User: What are the two sequences?

Advisor: The target is an MJ0042 family finger-like domain-containing protein from Variovorax, possibly just one domain of it.

Target: MALEKMLEVLRERLDVEKARDSQKAVWQAFWNEAQKESGKPIPCPFCFVHTNQVNRIIPLPNEGKVARGRCEVCRNEYRWPDADA

Starting antibody Fv: VH: EVKLDETGGGLVQPGRPMKLSCVASGFTFSDYFMNWVRQSPEKGLEWVAQIEKKKDGGETYYSDSVKGRFTISRDDSKSSVYLQMNNLRAEDMGIYYCTSDKNVPEYWGQGTLVTVSA VL: DVVMTQTPLSLPVSLGDQASISCRSSQSLNGNKSIGILHWYLQKPGQSPKLLIYKISNRASGVPDRFSGSGSGTDFTLKISRVEAEDLGVYFCSQMYGHLITFGGGTKLEIK

Structure prediction before any mutation:
Amino acid sequence: MALEKMLEVLRERLDVEKARDSQKAVWQAFWNEAQKESGKPIPCPFCFVHTNQVNRIIPLPNEGKVARGRCEVCRNEYRWPDADA
Amino acid sequence: EVKLDETGGGLVQPGRPMKLSCVASGFTFSDYFMNWVRQSPEKGLEWVAQIEKKKDGGETYYSDSVKGRFTISRDDSKSSVYLQMNNLRAEDMGIYYCTSDKNVPEYWGQGTLVTVSA
Amino acid sequence: DVVMTQTPLSLPVSLGDQASISCRSSQSLNGNKSIGILHWYLQKPGQSPKLLIYKISNRASGVPDRFSGSGSGTDFTLKISRVEAEDLGVYFCSQMYGHLITFGGGTKLEIK
């Protein structure tokens, strides 16, 4: 599913940014909250690691079958497959 | 080679308008945010305006000091960004740079001088 | 409003010295911390600013490895391990918070 691919990309980014295990756990909790409530932010992993802030990833229009999101603060773009698009 | 070329600066009286242009080459213009940034001895570097990629909505943003007076626009077919400046004030004086910004303002032009004087 | 404070304002050095420039960002006045992402620029005399370090610690293309950026939260540092003549000029930090871009007042790196 597209959400599973998005989670995979964002968790990989936590690893690339050298997040501690405790940071990953807290980030995951915010991700889980965002799945429960549509108003909760999907947290940017870069900002979470480097600024300790929960900054929202904003959806962008797809490019073909590639879904896109951009952090509203650092403007990092995250891309994941969206085969159902 | 990336190139940004600002034009349109000069001497203008307070309260009058001026339009700046910036022509870009050496990169895919439509993939970039474009900004205007100005520099003066008194205030240093000051961000003025930003315009989003058209494919992502083309939203515009302004610093509080210019909001309502300045308008940023782009023409991707001409690889150009513009700054319409209305009701110019002395505090608007400075060198105006356009910058291309994929996820950070990376490329800057040489600037065009705006002088506001009675 | 976000204010970027650079120290020192002027940094006299001899060629070959190590140099360190600090940048501090202010917090939101409404009780919320708003921490953007820091970049560094170098403006040589008579030139426009050029990107040096982006997103805290990443060197822009063509920037020598004697330049390094570090920091977190509101406190950031640019280090030059061995100053060369081509490094002289004014260094600006810049904070990007979405579409909001703020610049520091600059640090002039100059010969003693």

All structures and binding outcomes here come from computation, not measurement. Numbering is sequential along each chain. H: and L: mark the binder's heavy and light chains, and unprefixed residues are the target's.

User: What does the site look like?

Advisor: The heavy chain faces charged residues, including Arg68, Arg70 and Arg75 on strands. The light chain meets helical Phe46, His50 and Thr51, and loop residues Gln53, Val73 and Cys74. Each step is compared with the incumbent, the best design so far.

User: The first step combines L:Ile35 to Ala, L:Ile37 to Thr, L:Ile56 to Val and L:Gly98 to Glu. The isoleucines pack against Thr51 and Gln53, Phe46 and Cys74, and His50, respectively, while the glycine's backbone bonds to Val73. Does this sacrifice binding strength?

Advisor: Yes, predicted strength falls sharply, and no reliable pose emerges. Trimming three hydrophobic side chains may undo the packing, but no single mutation can be blamed.

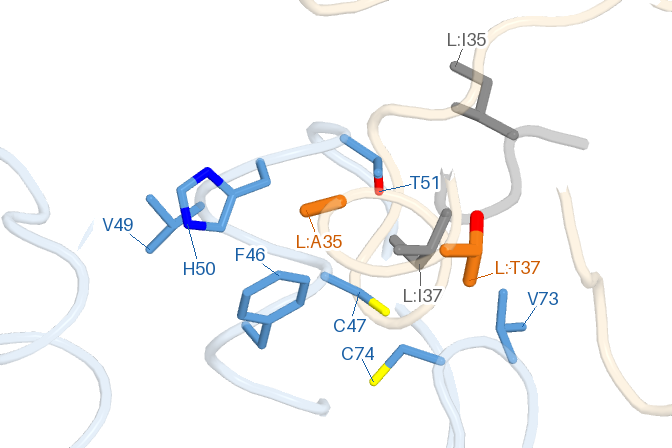
L:Ile37 to Thr and L:Ile35 to Ala, overlaid on the earlier pose near Phe46, Thr51 and Cys74, with old side chains gray, new ones orange and target residues blue. Here and below, any dashes link polar atoms that lie close in one sampled model; the description keeps to bonds found in a majority of the models.

User: L:Lys33, in CDR-L1, grazes Gln53. Where does L:Lys33 to Ser land relative to the incumbent?

Advisor: On par in the predictions, so lysine stays. Serine makes a backbone hydrogen bond to Gln53, and the long side chain seems dispensable.

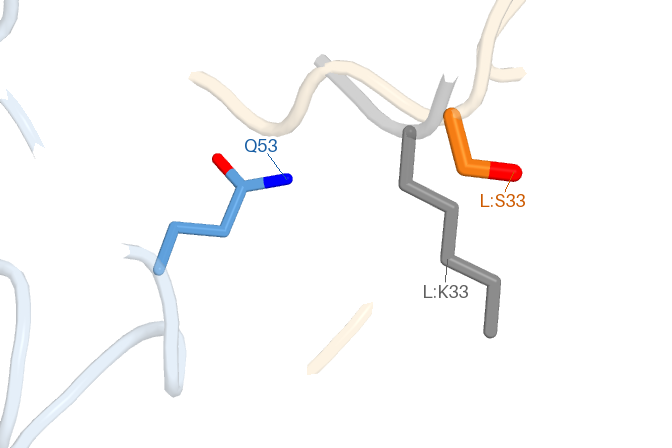
L:Lys33 to Ser, beside Gln53.

User: H:Lys53, in CDR-H2, sits near the like charges of Arg68 and Arg70. Does H:Lys53 to Glu give better affinity?

Advisor: No, predicted affinity is about equal, and the incumbent stands. Glutamate forms a salt bridge with Arg70, but H:Glu52 loses its own, and H:Asn103 loses its bond to Arg75. The gain and losses probably cancel.

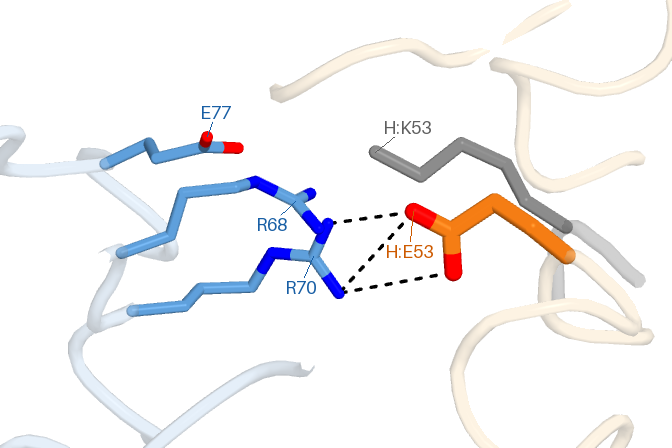
H:Lys53 to Glu, with Arg68, Arg70 and Glu77.

User: H:Phe33, in CDR-H1, rests against Arg70 and Arg75. Is the H:Phe33 to Leu variant a stronger binder?

Advisor: No, it is predicted to bind about as well and is not kept. Leucine only brushes Arg75, and the H:Asn103 bond again disappears, so the ring appears nonessential.

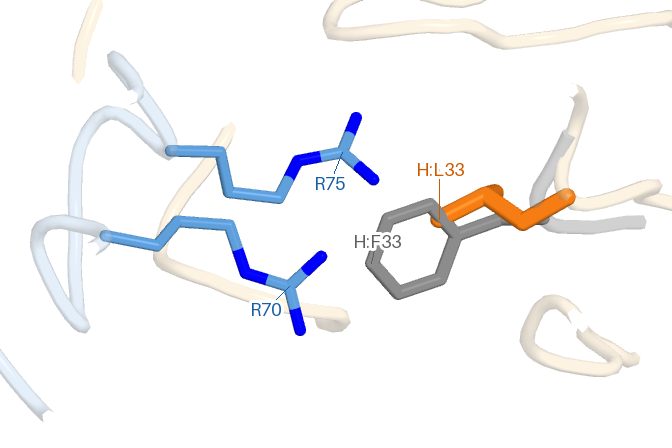
H:Phe33 to Leu, with Arg70 and Arg75.

User: H:Asn103, in CDR-H3, has a backbone hydrogen bond to Arg75. Does H:Asn103 to Gly sacrifice strength?

Advisor: No, predicted strength improves, making this the incumbent. Glycine lightly touches Cys74 and Arg75, H:Lys53 gains a salt bridge with Glu77, and L:Met96 comes off Arg75. A smaller, more flexible residue may let the loops settle better.

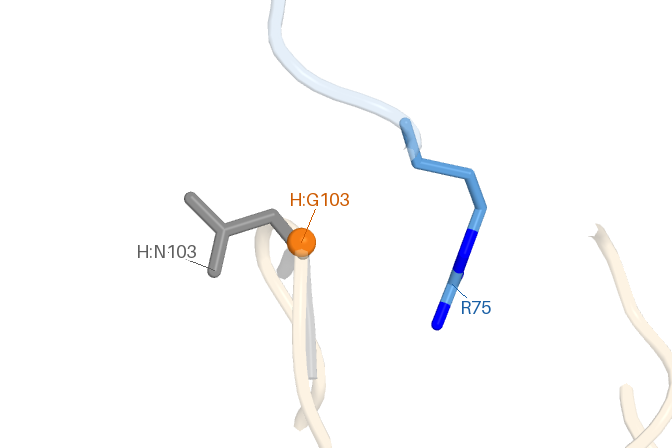
H:Asn103 to Gly, beside Arg75.

User: H:Glu52, in CDR-H2, forms a salt bridge with Arg70. Where does H:Glu52 to Ile land?

Advisor: Far below the incumbent in the predictions, with no dependable pose. Isoleucine cannot balance the arginine's charge, which is the likely cost.

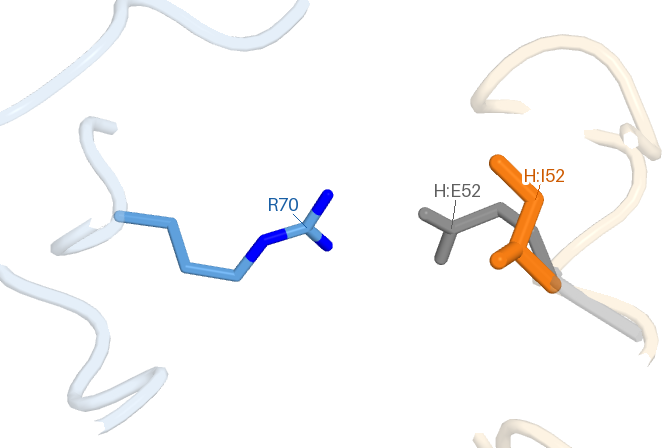
H:Glu52 to Ile, overlaid on the earlier pose beside Arg70.

User: H:Asp56, in the same loop, pairs with both Arg68 and Arg70. Does H:Asp56 to Ser give better affinity?

Advisor: No, predicted affinity is much poorer, and the pose is uncertain. A neutral hydroxyl presumably cannot replace a carboxylate serving two arginines.

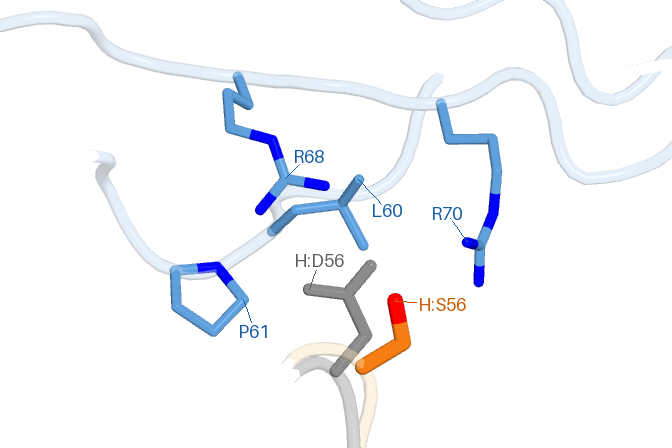
H:Asp56 to Ser, overlaid on the earlier pose with Leu60, Arg68 and Arg70.

User: L:Met96, in CDR-L3, now lies against Cys74. Is the L:Met96 to Tyr variant stronger?

Advisor: No, it is predicted to be weaker and is dropped. Tyrosine packs against Arg75 instead, and L:Gly98 gains a backbone bond with Glu72. Flexible methionine may fit this spot better than a bulky ring.

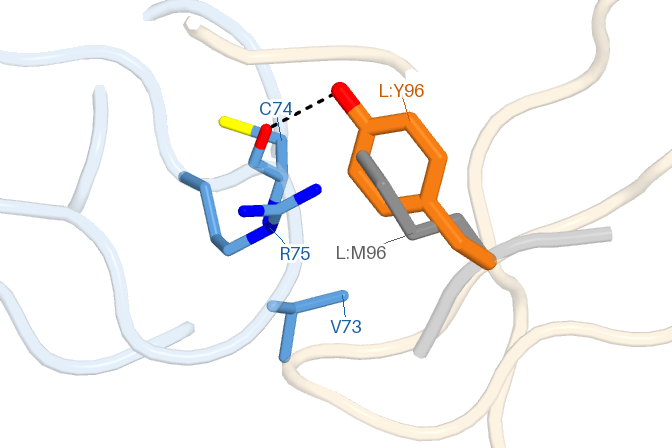
L:Met96 to Tyr, with Val73, Cys74 and Arg75.

User: L:Gly98, also in CDR-L3, bonds through its backbone to Val73 and Arg75. Does L:Gly98 to Ser sacrifice strength?

Advisor: No, predicted strength is preserved, though glycine stays. Serine keeps the Val73 bond and swaps the Arg75 bond for one to the Glu72 backbone, while L:Met96 shifts from Cys74 to Arg75. It looks like an even trade.

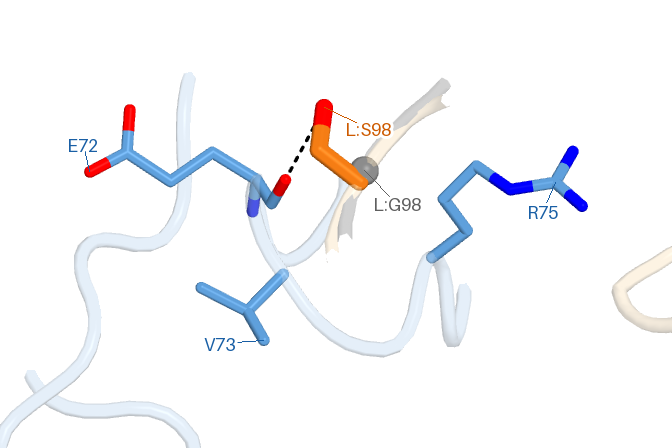
L:Gly98 to Ser, with Glu72, Val73 and Arg75.

User: The next step combines H:Gln50 to Leu, H:Lys53 to Gly, H:Gly103 to Phe and L:Tyr97 to Gln. H:Gln50 grazes Arg75, H:Lys53 pairs with Glu77, H:Gly103 brushes Cys74 and Arg75, and L:Tyr97 packs against Val73. Where does this land?

Advisor: Far below the incumbent, as modelled, with no trustworthy pose. Crowding at H:103, the lost salt bridge or lost Val73 packing could each contribute, but this step cannot separate them.

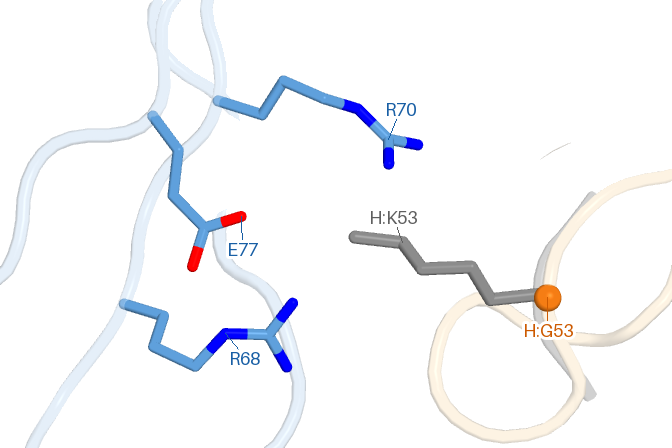
H:Lys53 to Gly, overlaid on the earlier pose with Arg68, Arg70 and Glu77.

User: L:Lys55, in CDR-L2, packs against Phe46 and Asn76 and hydrogen-bonds to Asn76 and the Cys74 backbone. Does L:Lys55 to Leu give better affinity?

Advisor: No, far poorer affinity is expected, and no clear pose is found. Leucine offers a hydrophobic surface but lacks the reach and the amino group that those bonds probably require.

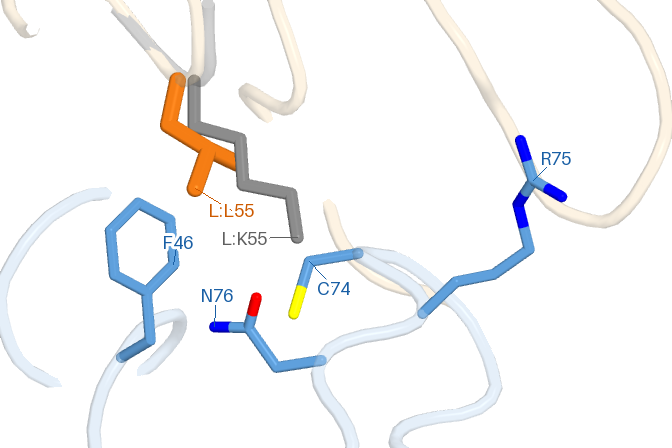
L:Lys55 to Leu, overlaid on the earlier pose with Phe46, Cys74 and Asn76.

User: In the incumbent, H:Phe33 leans on Arg70. Is the H:Phe33 to Pro variant stronger?

Advisor: No, it is predicted to be much weaker, without a settled pose. Since leucine is tolerated earlier, proline's constraint on the backbone is a likelier cause than losing the aromatic ring.

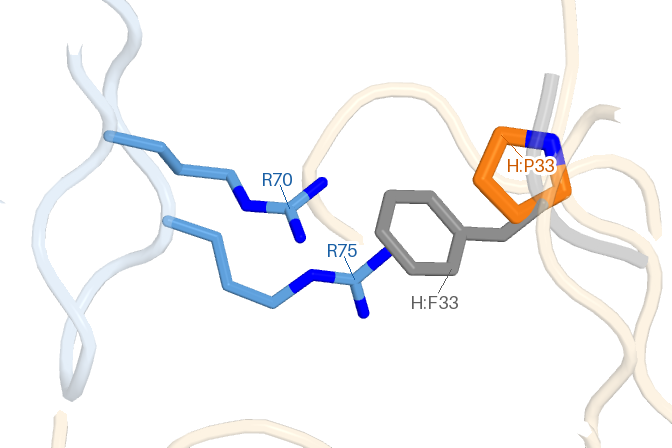
H:Phe33 to Pro, with Arg70 and Arg75.

User: H:Glu52 still pairs with Arg70. Does H:Glu52 to Leu sacrifice strength?

Advisor: Yes, predicted strength drops steeply, and the pose is again unreliable. Two differently shaped hydrophobic residues fare alike, which points to the missing negative charge.

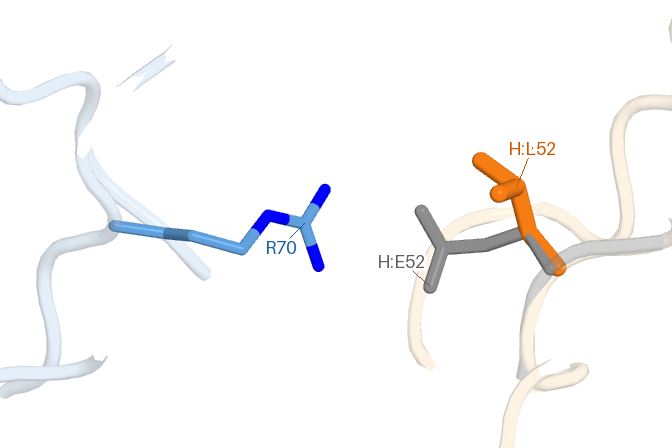
H:Glu52 to Leu, overlaid on the earlier pose beside Arg70.

User: L:Ser34, in CDR-L1, just reaches Gln53. Where does L:Ser34 to Lys land?

Advisor: Above the incumbent in the predictions, so it is carried forward. Lysine also only skims Gln53, and the contacts do not explain the gain.

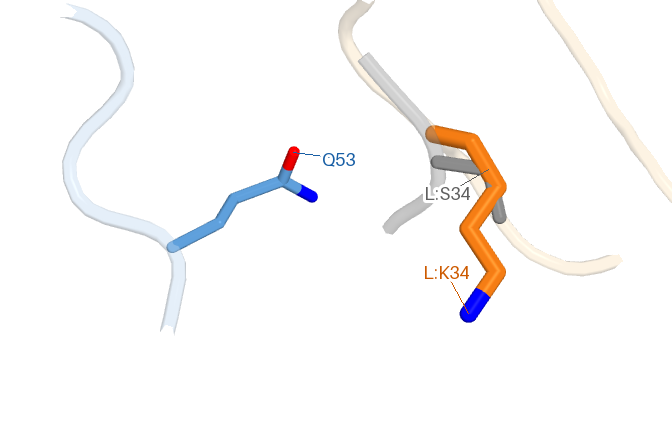
L:Ser34 to Lys, beside Gln53.

User: Now take H:Phe33 to Tyr, H:Glu106 to Lys, L:Leu29 to Phe and L:Ile56 to Met together. H:Phe33 packs against Arg70 and Arg75, L:Ile56 against His50, and the other two make no lasting contact. Does this give better affinity?

Advisor: Yes, predicted affinity is better, and all four enter the incumbent. H:Tyr33 hydrogen-bonds to Arg70 while still packing against Arg75, and H:Lys55 gains packing against Arg68. L:Met56 only brushes His50 and Thr51, and H:Lys106 and L:Phe29 still lack steady contacts. The tyrosine hydroxyl is a plausible contributor, but no variant isolates it.

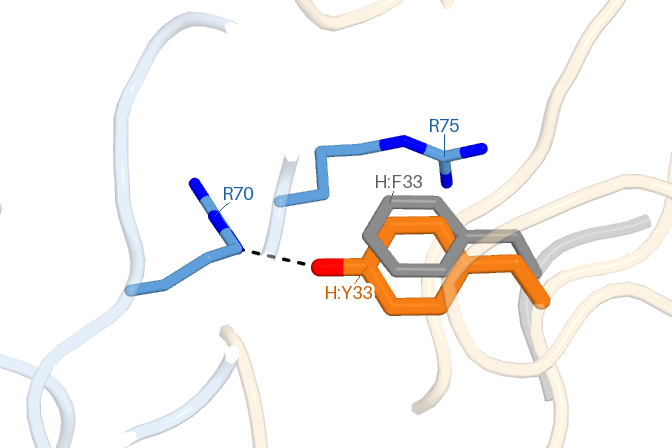
H:Phe33 to Tyr, with Arg70 and Arg75.

User: L:Gly98 retains its backbone bonds to Val73 and Arg75. Is the L:Gly98 to Ala variant stronger?

Advisor: No, it is predicted to be weaker, so glycine remains. Both bonds persist, leaving the loss unexplained by contacts. Size alone is an unlikely reason, since serine is tolerated in an earlier incumbent.

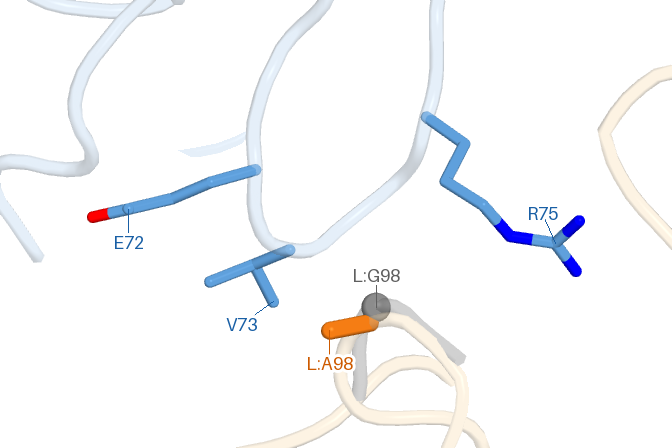
L:Gly98 to Ala, with Glu72, Val73 and Arg75.

User: Which design is best overall?

Advisor: The one carrying H:Phe33 to Tyr, H:Asn103 to Gly, H:Glu106 to Lys, L:Leu29 to Phe, L:Ser34 to Lys and L:Ile56 to Met. It is predicted to bind far better than the start, with moderate confidence in its interface.

Final design: VH: EVKLDETGGGLVQPGRPMKLSCVASGFTFSDYYMNWVRQSPEKGLEWVAQIEKKKDGGETYYSDSVKGRFTISRDDSKSSVYLQMNNLRAEDMGIYYCTSDKGVPKYWGQGTLVTVSA VL: DVVMTQTPLSLPVSLGDQASISCRSSQSFNGNKKIGILHWYLQKPGQSPKLLIYKMSNRASGVPDRFSGSGSGTDFTLKISRVEAEDLGVYFCSQMYGHLITFGGGTKLEIK

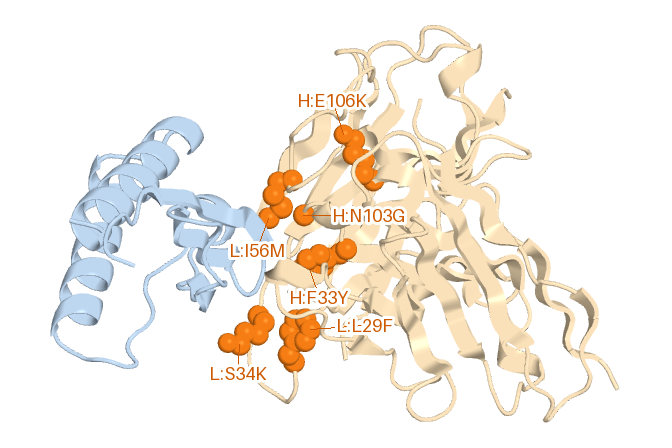
The final complex, with the target pale blue, the binder pale orange and side chains that differ from the start as orange spheres.

User: What does this target want from a binder?

Advisor: The predictions favor acids facing its arginines: H:Glu52 at Arg70 and H:Asp56 at Arg68 and Arg70. They also favor L:Lys55, a long hydrogen-bond donor reaching Cys74 and Asn76, along with flexible L:Met96, glycine at H:103, glycine or serine at L:98, and lysine at L:34.

Other modelled contacts are not tested alone in this design. H:Asp101 pairs with Arg75, H:Lys55 with Glu63 and H:Lys53 with Glu77, while H:Tyr33 bonds to Arg70. L:Ile35, L:Ile37 and L:Tyr97 supply packing against Thr51, Cys74 and Val73, respectively.

The predictions argue against neutral replacements at H:52 and H:56, leucine at L:55, proline at H:33, tyrosine at L:96 and alanine at L:98.